The target is a homolog of TusC, a small subunit of a bacterial sulfur relay for tRNA modification. Its site spans helices, a short strand and loops, where exposed hydrophobic side chains lie beside polar and charged ones.

Target sequence: MSKICIINTRPPYGSTAAKDALDTALVSASYDQDTSLLFLGDGIYQLMKGQQPEALPQKNPGAMFQALEMYGIENVLLCLEDMLDRGLQESDLTIPVQLLARKEIGGWLGQQDRVFNF

Starting nanobody (VHH): QVQLQESGGGLVQAGGSLRLSCTTSGLISSLKVVSWFRQAPGEEREFVGAIYLSVSYTDYADSVKGRFTISRDNAKNTFYLQMNSLKTEDTAVYYCAASTQIVGRNPEDYDYWGQGTQVTVSS

This is the structural model for those sequences.
């Protein structure tokens, strides 16, 4: 069982990056890989409650939470400083996350067998 | 419920040092952040610094960075603000504040507050 990390750096709309990252994570988990999601920078907006784009969304935030539970993805991590820099707090997010300080992220990524950046 | 009590304020000459304490009690296991704010007469409360309890991160206002250090003593349920190289503009009432959520620098986001302790820096 390989440890796989899917990094999310882009917002939920304006490209297919968020959808592609989620699809990759779900495929990885369906093949019994130890799959984690890491949210950095603007990727954090993918997790916000009540996010309403000007265009129709590709994916509902509530649907993301349901997919993660269905596929048994329990490790969702987020950079604390990136969240705070954007004026966000834990209660703004649709799912529970594990917070990491920026200085901890490199060491944590070093524990992964494969890392995919979106 | 969480109770916070500041102590250690006083009069100090510019260039001197002072250590403030914030003793916490009650249901403190749920706290995620403890912060220091200060308020000079006629001013709004100003963020000084924060220590995040489940993440290895300490944040400081630019005006105090490099001079002030926040630390904790888990055995005493106490947080410290070590203030070095004090300036007259550091004169204020200092408050400790806490939240059960990860919040940032906005005082309105903090649920628990101490009574404050006066720090006066003379020239």

All structures and binding outcomes here are predictions from a computer model's assessment of the interface, not measurements. Numbering runs sequentially along each chain rather than by an antibody scheme.

In the starting nanobody, CDR2 covers the area around target Leu80, CDR3 lies against target Gln89, Glu90 and Ser91, and CDR1 Lys32 forms a salt bridge with target Glu90. Every change is in the nanobody. Each mutant is built from and compared with the reference, the best design so far.

The first mutant combines p.Gln101Asn and p.Asp109Gln in CDR3, where Gln101 hydrogen-bonds to target Ser91 and Asp109 grazes target Gln89. The pair is predicted to be tolerated, with no clear gain, and is not kept. Asn101 retains the bond and adds packing and backbone bonds to target Glu90 and Ser91, while Gln109 bonds to target Gln89. The contacts do not explain the lack of benefit.

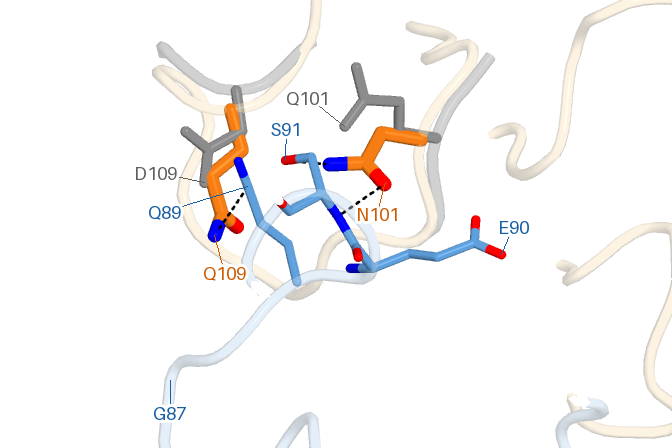
Changes p.Gln101Asn and p.Asp109Gln, with old side chains gray and new ones orange, beside target Gln89, Glu90 and Ser91 in blue. Here and below, any dashes link polar atoms that lie close in one sampled model; the description keeps to bonds found in a majority of the models.

CDR2 Tyr52 rests on target Leu80 and Leu84. Its change p.Tyr52Glu comes with p.Asp109Glu, near target Gln89. This mutant is predicted to be severely damaging and cannot be placed reliably on the target. A carboxylate is probably a poor substitute for a ring against leucines, though neither change is tested alone.

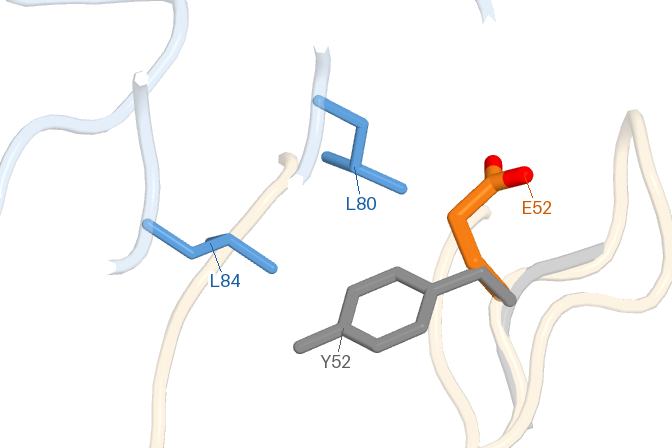
Change p.Tyr52Glu, overlaid on the reference pose, with target Leu80 and Leu84.

In CDR1, p.Leu31Ile alters a residue with no lasting target contact, while p.Ile102Pro replaces a CDR3 side chain nestled against target Met83, Glu90 and Leu99. Predicted binding is essentially unchanged, so the pair is tolerated but not adopted. Pro102 still meets target Glu90 and Leu99 but leaves Met83, and the Lys32 salt bridge disappears. A new bond from Gln101 to the backbone of target Ser91 may partly compensate.

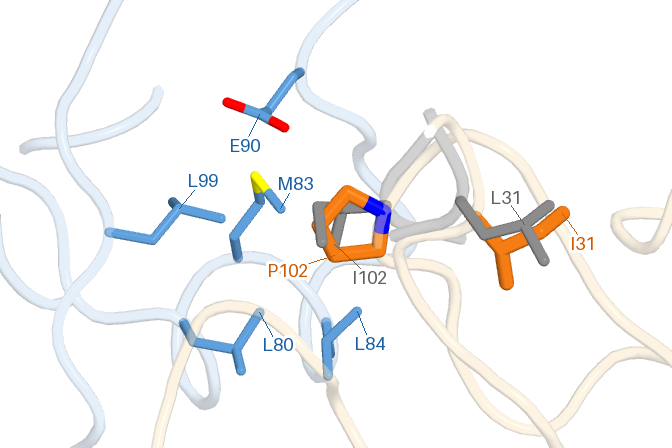
Changes p.Leu31Ile and p.Ile102Pro, with target Met83, Glu90 and Leu99.

The next mutant carries p.Tyr57Trp, where the CDR2 tyrosine lies on target Leu80 and Glu81, and p.Asp109Ser, at the fringe by target Gln89. The predicted effect is very damaging. No dependable binding geometry emerges, so crowding by the larger indole is only a possible explanation.

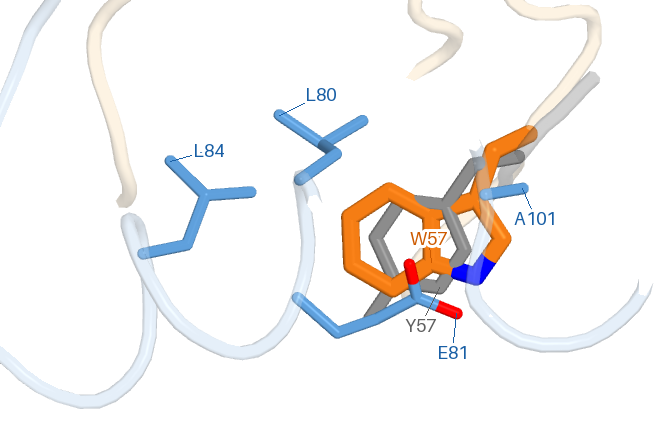
Change p.Tyr57Trp, superimposed on the reference pose, near target Leu80 and Glu81.

Together, p.Gln101Leu and p.Ile102Glu replace the hydrogen-bond partner of target Ser91 and the side chain against target Met83, Glu90 and Leu99. They are predicted to be highly damaging, and the nanobody's placement becomes uncertain. Leucine's side chain cannot hydrogen-bond, and glutamate would bring negative charge close to target Glu90; either could be responsible.

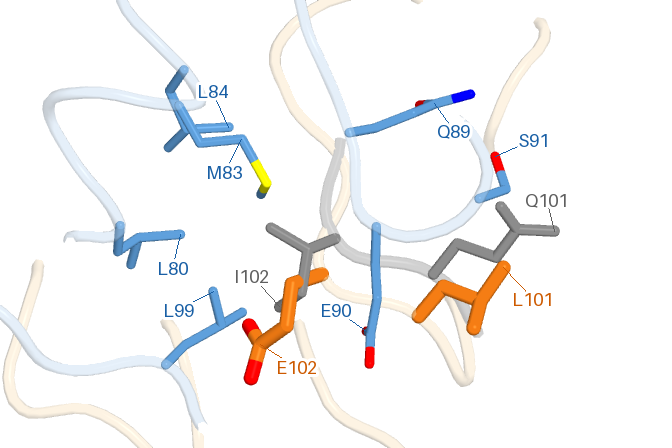
Changes p.Gln101Leu and p.Ile102Glu among target Met83, Glu90, Ser91 and Leu99.

CDR3 Val103 leans on target Gln89, and p.Val103Thr swaps one of its methyl groups for a hydroxyl. The change is predicted to be advantageous, and this mutant becomes the reference. Thr103 keeps the packing and hydrogen-bonds to target Gln89. Nearby, Gln101 gains packing on that glutamine and bonds to the backbone of target Glu90 and Ser91. Threonine likely suits the spot because it preserves valine's branched shape while giving the target's amide a polar partner.

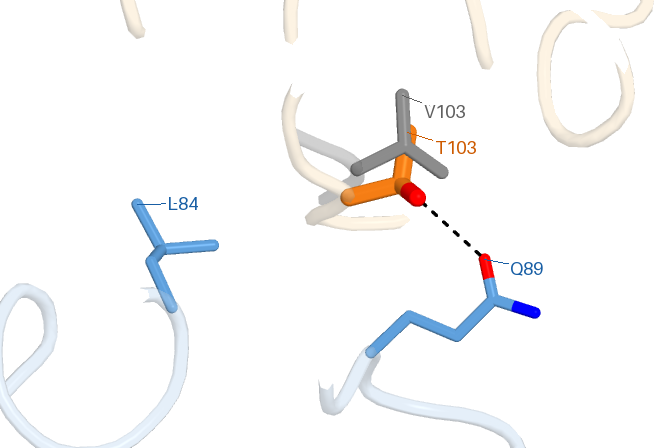
Change p.Val103Thr beside target Leu84 and Gln89.

In CDR2, p.Tyr52Phe alters the ring on target Leu80 and Leu84, and p.Val55Thr alters the valine against target Leu80, Leu99 and Ala101. The combination is strongly damaging to predicted binding. Phe52 keeps the tyrosine's packing, but Thr55 only skims its surroundings, and some CDR3 contacts lapse. A hydroxyl on this hydrophobic patch is a plausible cause, although losing the Tyr52 hydroxyl may also matter.

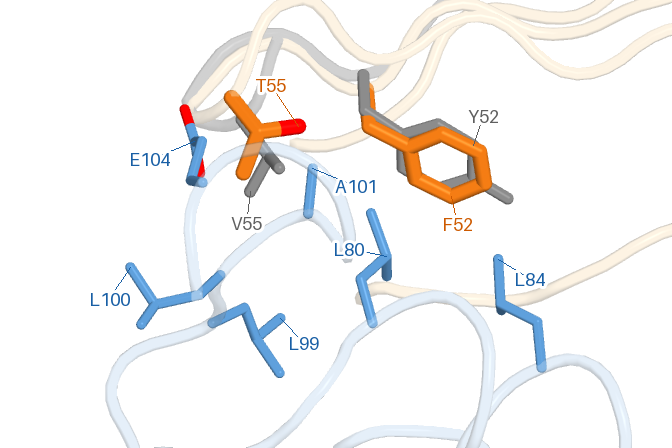
Changes p.Tyr52Phe and p.Val55Thr with target Leu80, Leu84, Leu99 and Ala101.

Another mutant joins p.Lys32Arg, at the salt bridge to target Glu90, with p.Tyr57Asn, at the ring covering target Leu80 and Glu81. It is predicted to be severely damaging. Arg32 preserves the bridge. Asn57 bonds to target Glu81 and touches target Ala101 but no longer covers Leu80, and Val55 loses contact with target Leu99. The missing aromatic surface seems the likelier cause.

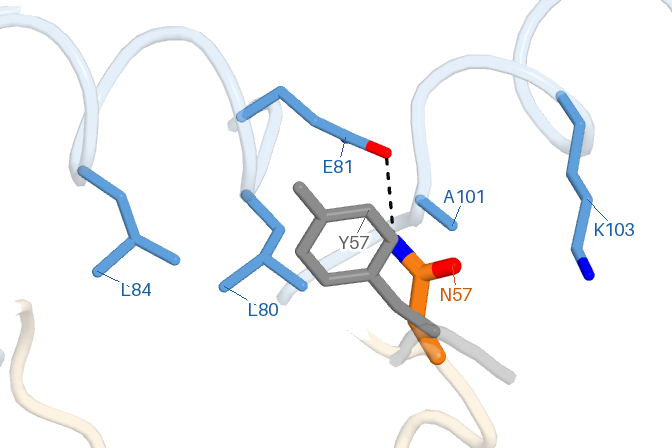
Change p.Tyr57Asn near target Leu80, Glu81 and Ala101.

In the reference, Ile102 sits against target Met83, Glu90 and Leu99 and bonds to Glu90 through its backbone, while Asp109 rests on target Gln89. Introducing p.Ile102Leu and p.Asp109Ser is predicted to be very damaging. Leu102 keeps a backbone bond but packs only against target Leu99, Ser109 hardly reaches target Gln89, and Gln101 loses contacts. Leucine branches farther from the backbone and may fit less snugly, but the serine could share the blame.

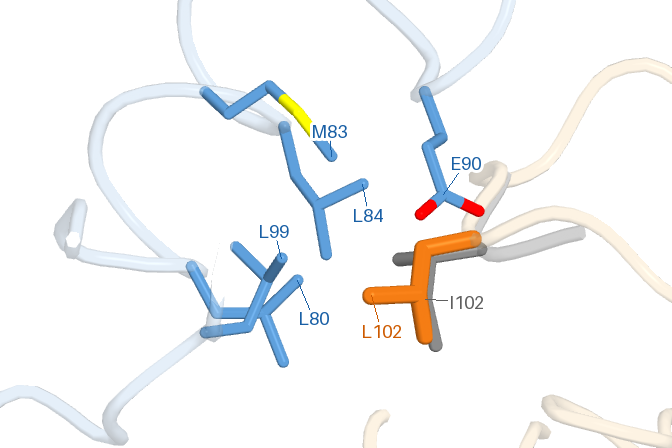
Change p.Ile102Leu with target Met83, Glu90 and Leu99.

The changes p.Ser56Asp and p.Gln101Asn involve CDR2 Ser56, which hydrogen-bonds to target Lys103, and Gln101, which now bonds along target Gln89, Glu90 and Ser91. Their predicted effect is advantageous, and both enter the reference. Asp56 forms a salt bridge with target Lys103, along with packing and a backbone hydrogen bond. Asn101 bonds to and presses against target Gln89 and Ser91, while Ile102 gives up a bond to target Glu90. The charge pairing probably helps, since Asn101 brought no gain earlier in different company, but neither change is isolated.

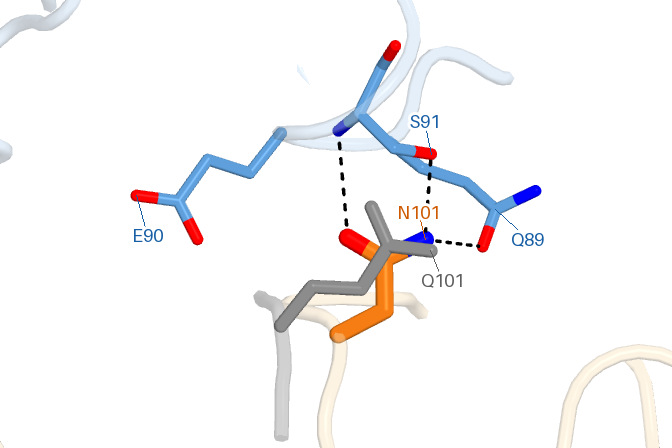
Change p.Gln101Asn alongside target Gln89, Glu90 and Ser91.

Next, p.Asn101Ser shortens the partner of target Gln89 and Ser91, and p.Ile102His replaces the isoleucine on target Met83, Glu90 and Leu99. The modelled result is highly damaging. Ser101 holds only target Gln89. His102 trades target Met83 for Leu80 and bonds to target Glu90, which loses its salt bridge to nanobody Lys32. Serine may be too short to span the polar stretch, and histidine may compete for the glutamate.

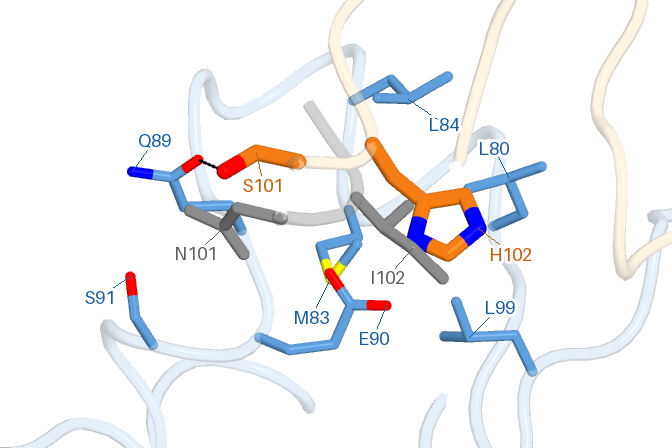
Changes p.Asn101Ser and p.Ile102His with target Leu80, Met83, Gln89, Glu90 and Ser91.

Asp56 pairs with target Lys103, and its neighbor Tyr57 covers target Leu80 and Glu81. The mutant with p.Asp56Glu and p.Tyr57Ile is predicted to be severely damaging, and yields no trustworthy arrangement of the complex. Charge and hydrophobicity are broadly preserved, which suggests that side-chain length or a flat ring matters here.

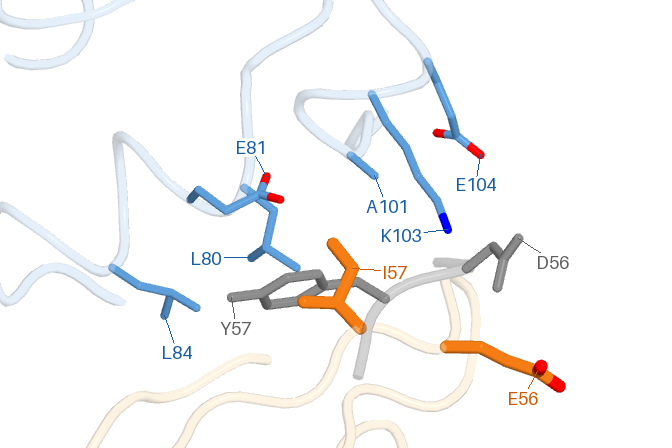
Changes p.Asp56Glu and p.Tyr57Ile near target Leu80, Glu81 and Lys103.

With p.Tyr57Phe and p.Ile102Val, the ring on target Leu80 and Glu81 loses its hydroxyl, and the side chain on target Met83, Glu90 and Leu99 loses a carbon. This pair is predicted to be advantageous and is carried forward. Both residues keep their predecessors' contacts, including the backbone bond from position 102 to target Glu90, so the contacts do not explain the gain. Smaller side chains of similar shape may simply settle more easily.

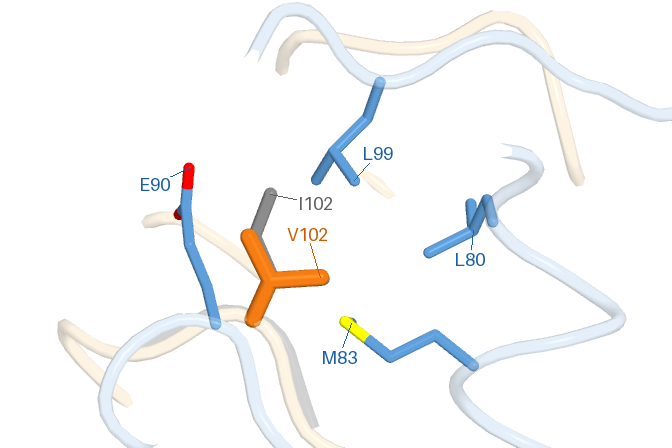
Change p.Ile102Val against target Met83, Glu90 and Leu99.

The reversal p.Val102Ile, facing target Met83, Glu90 and Leu99, accompanies p.Thr103Glu, at the threonine bonded to target Gln89. For predicted binding, the two are strongly damaging. Glu103 merely brushes target Leu84 and Gln89, Asn101 loses its hold on target Gln89, and Ile102 misses target Met83. Because isoleucine served in earlier references, the long, charged glutamate probably accounts for much of the loss.

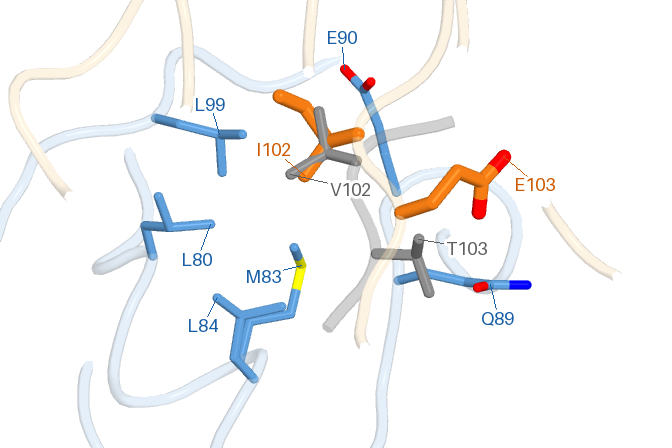
Changes p.Val102Ile and p.Thr103Glu with target Met83, Leu84, Gln89 and Glu90.

Tyrosines enter CDR3 through p.Asn101Tyr, replacing the amide bonded to target Gln89 and Ser91, and p.Asp109Tyr, replacing a marginal contact with target Gln89. The mutant is predicted to be very damaging. Tyr109 lies against target Gln89 and Val102 gains a backbone bond to target Glu90, but Tyr101 only grazes that glutamate. Losing the asparagine's hydrogen bonds likely outweighs these additions.

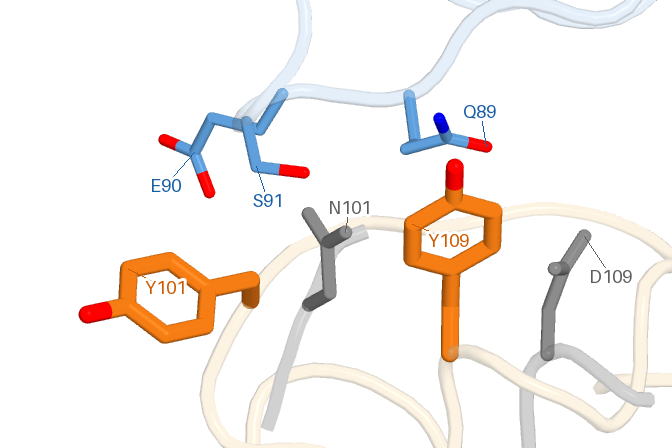
Changes p.Asn101Tyr and p.Asp109Tyr beside target Gln89, Glu90 and Ser91.

The best design carries p.Ser56Asp, p.Tyr57Phe, p.Gln101Asn, p.Ile102Val and p.Val103Thr. Its predicted binding is far better than the starting nanobody's, and its interface is modelled with confidence.

Final sequence: QVQLQESGGGLVQAGGSLRLSCTTSGLISSLKVVSWFRQAPGEEREFVGAIYLSVDFTDYADSVKGRFTISRDNAKNTFYLQMNSLKTEDTAVYYCAASTNVTGRNPEDYDYWGQGTQVTVSS

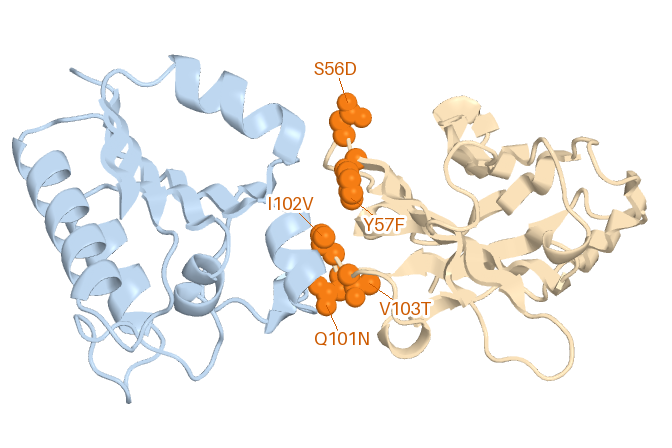
The final complex, with the target pale blue, the nanobody pale orange and side chains that differ from the start as orange spheres.

Against this target, the predictions favor hydrophobic cover for its Leu80, Met83, Leu84 and Leu99. The nanobody supplies it with aromatic rings, Tyr52 and Phe57, and compact branched side chains, Val55 and Val102. Around that core they favor matched polar partners: Lys32 for target Glu90, Asp56 for target Lys103, Asn101 for target Gln89 and Ser91, and Thr103 for target Gln89. Only the threonine's benefit is shown in isolation.

The predictions disfavor glutamate at nanobody positions 52, 102 and 103, a polar residue at 55, tryptophan or a nonaromatic residue at 57, loss of the amide at 101, and leucine or histidine at 102. Each of these cautions rests on paired changes, but together they point toward modest substitutions that preserve shape and add a hydrogen bond or charge where the target offers a partner.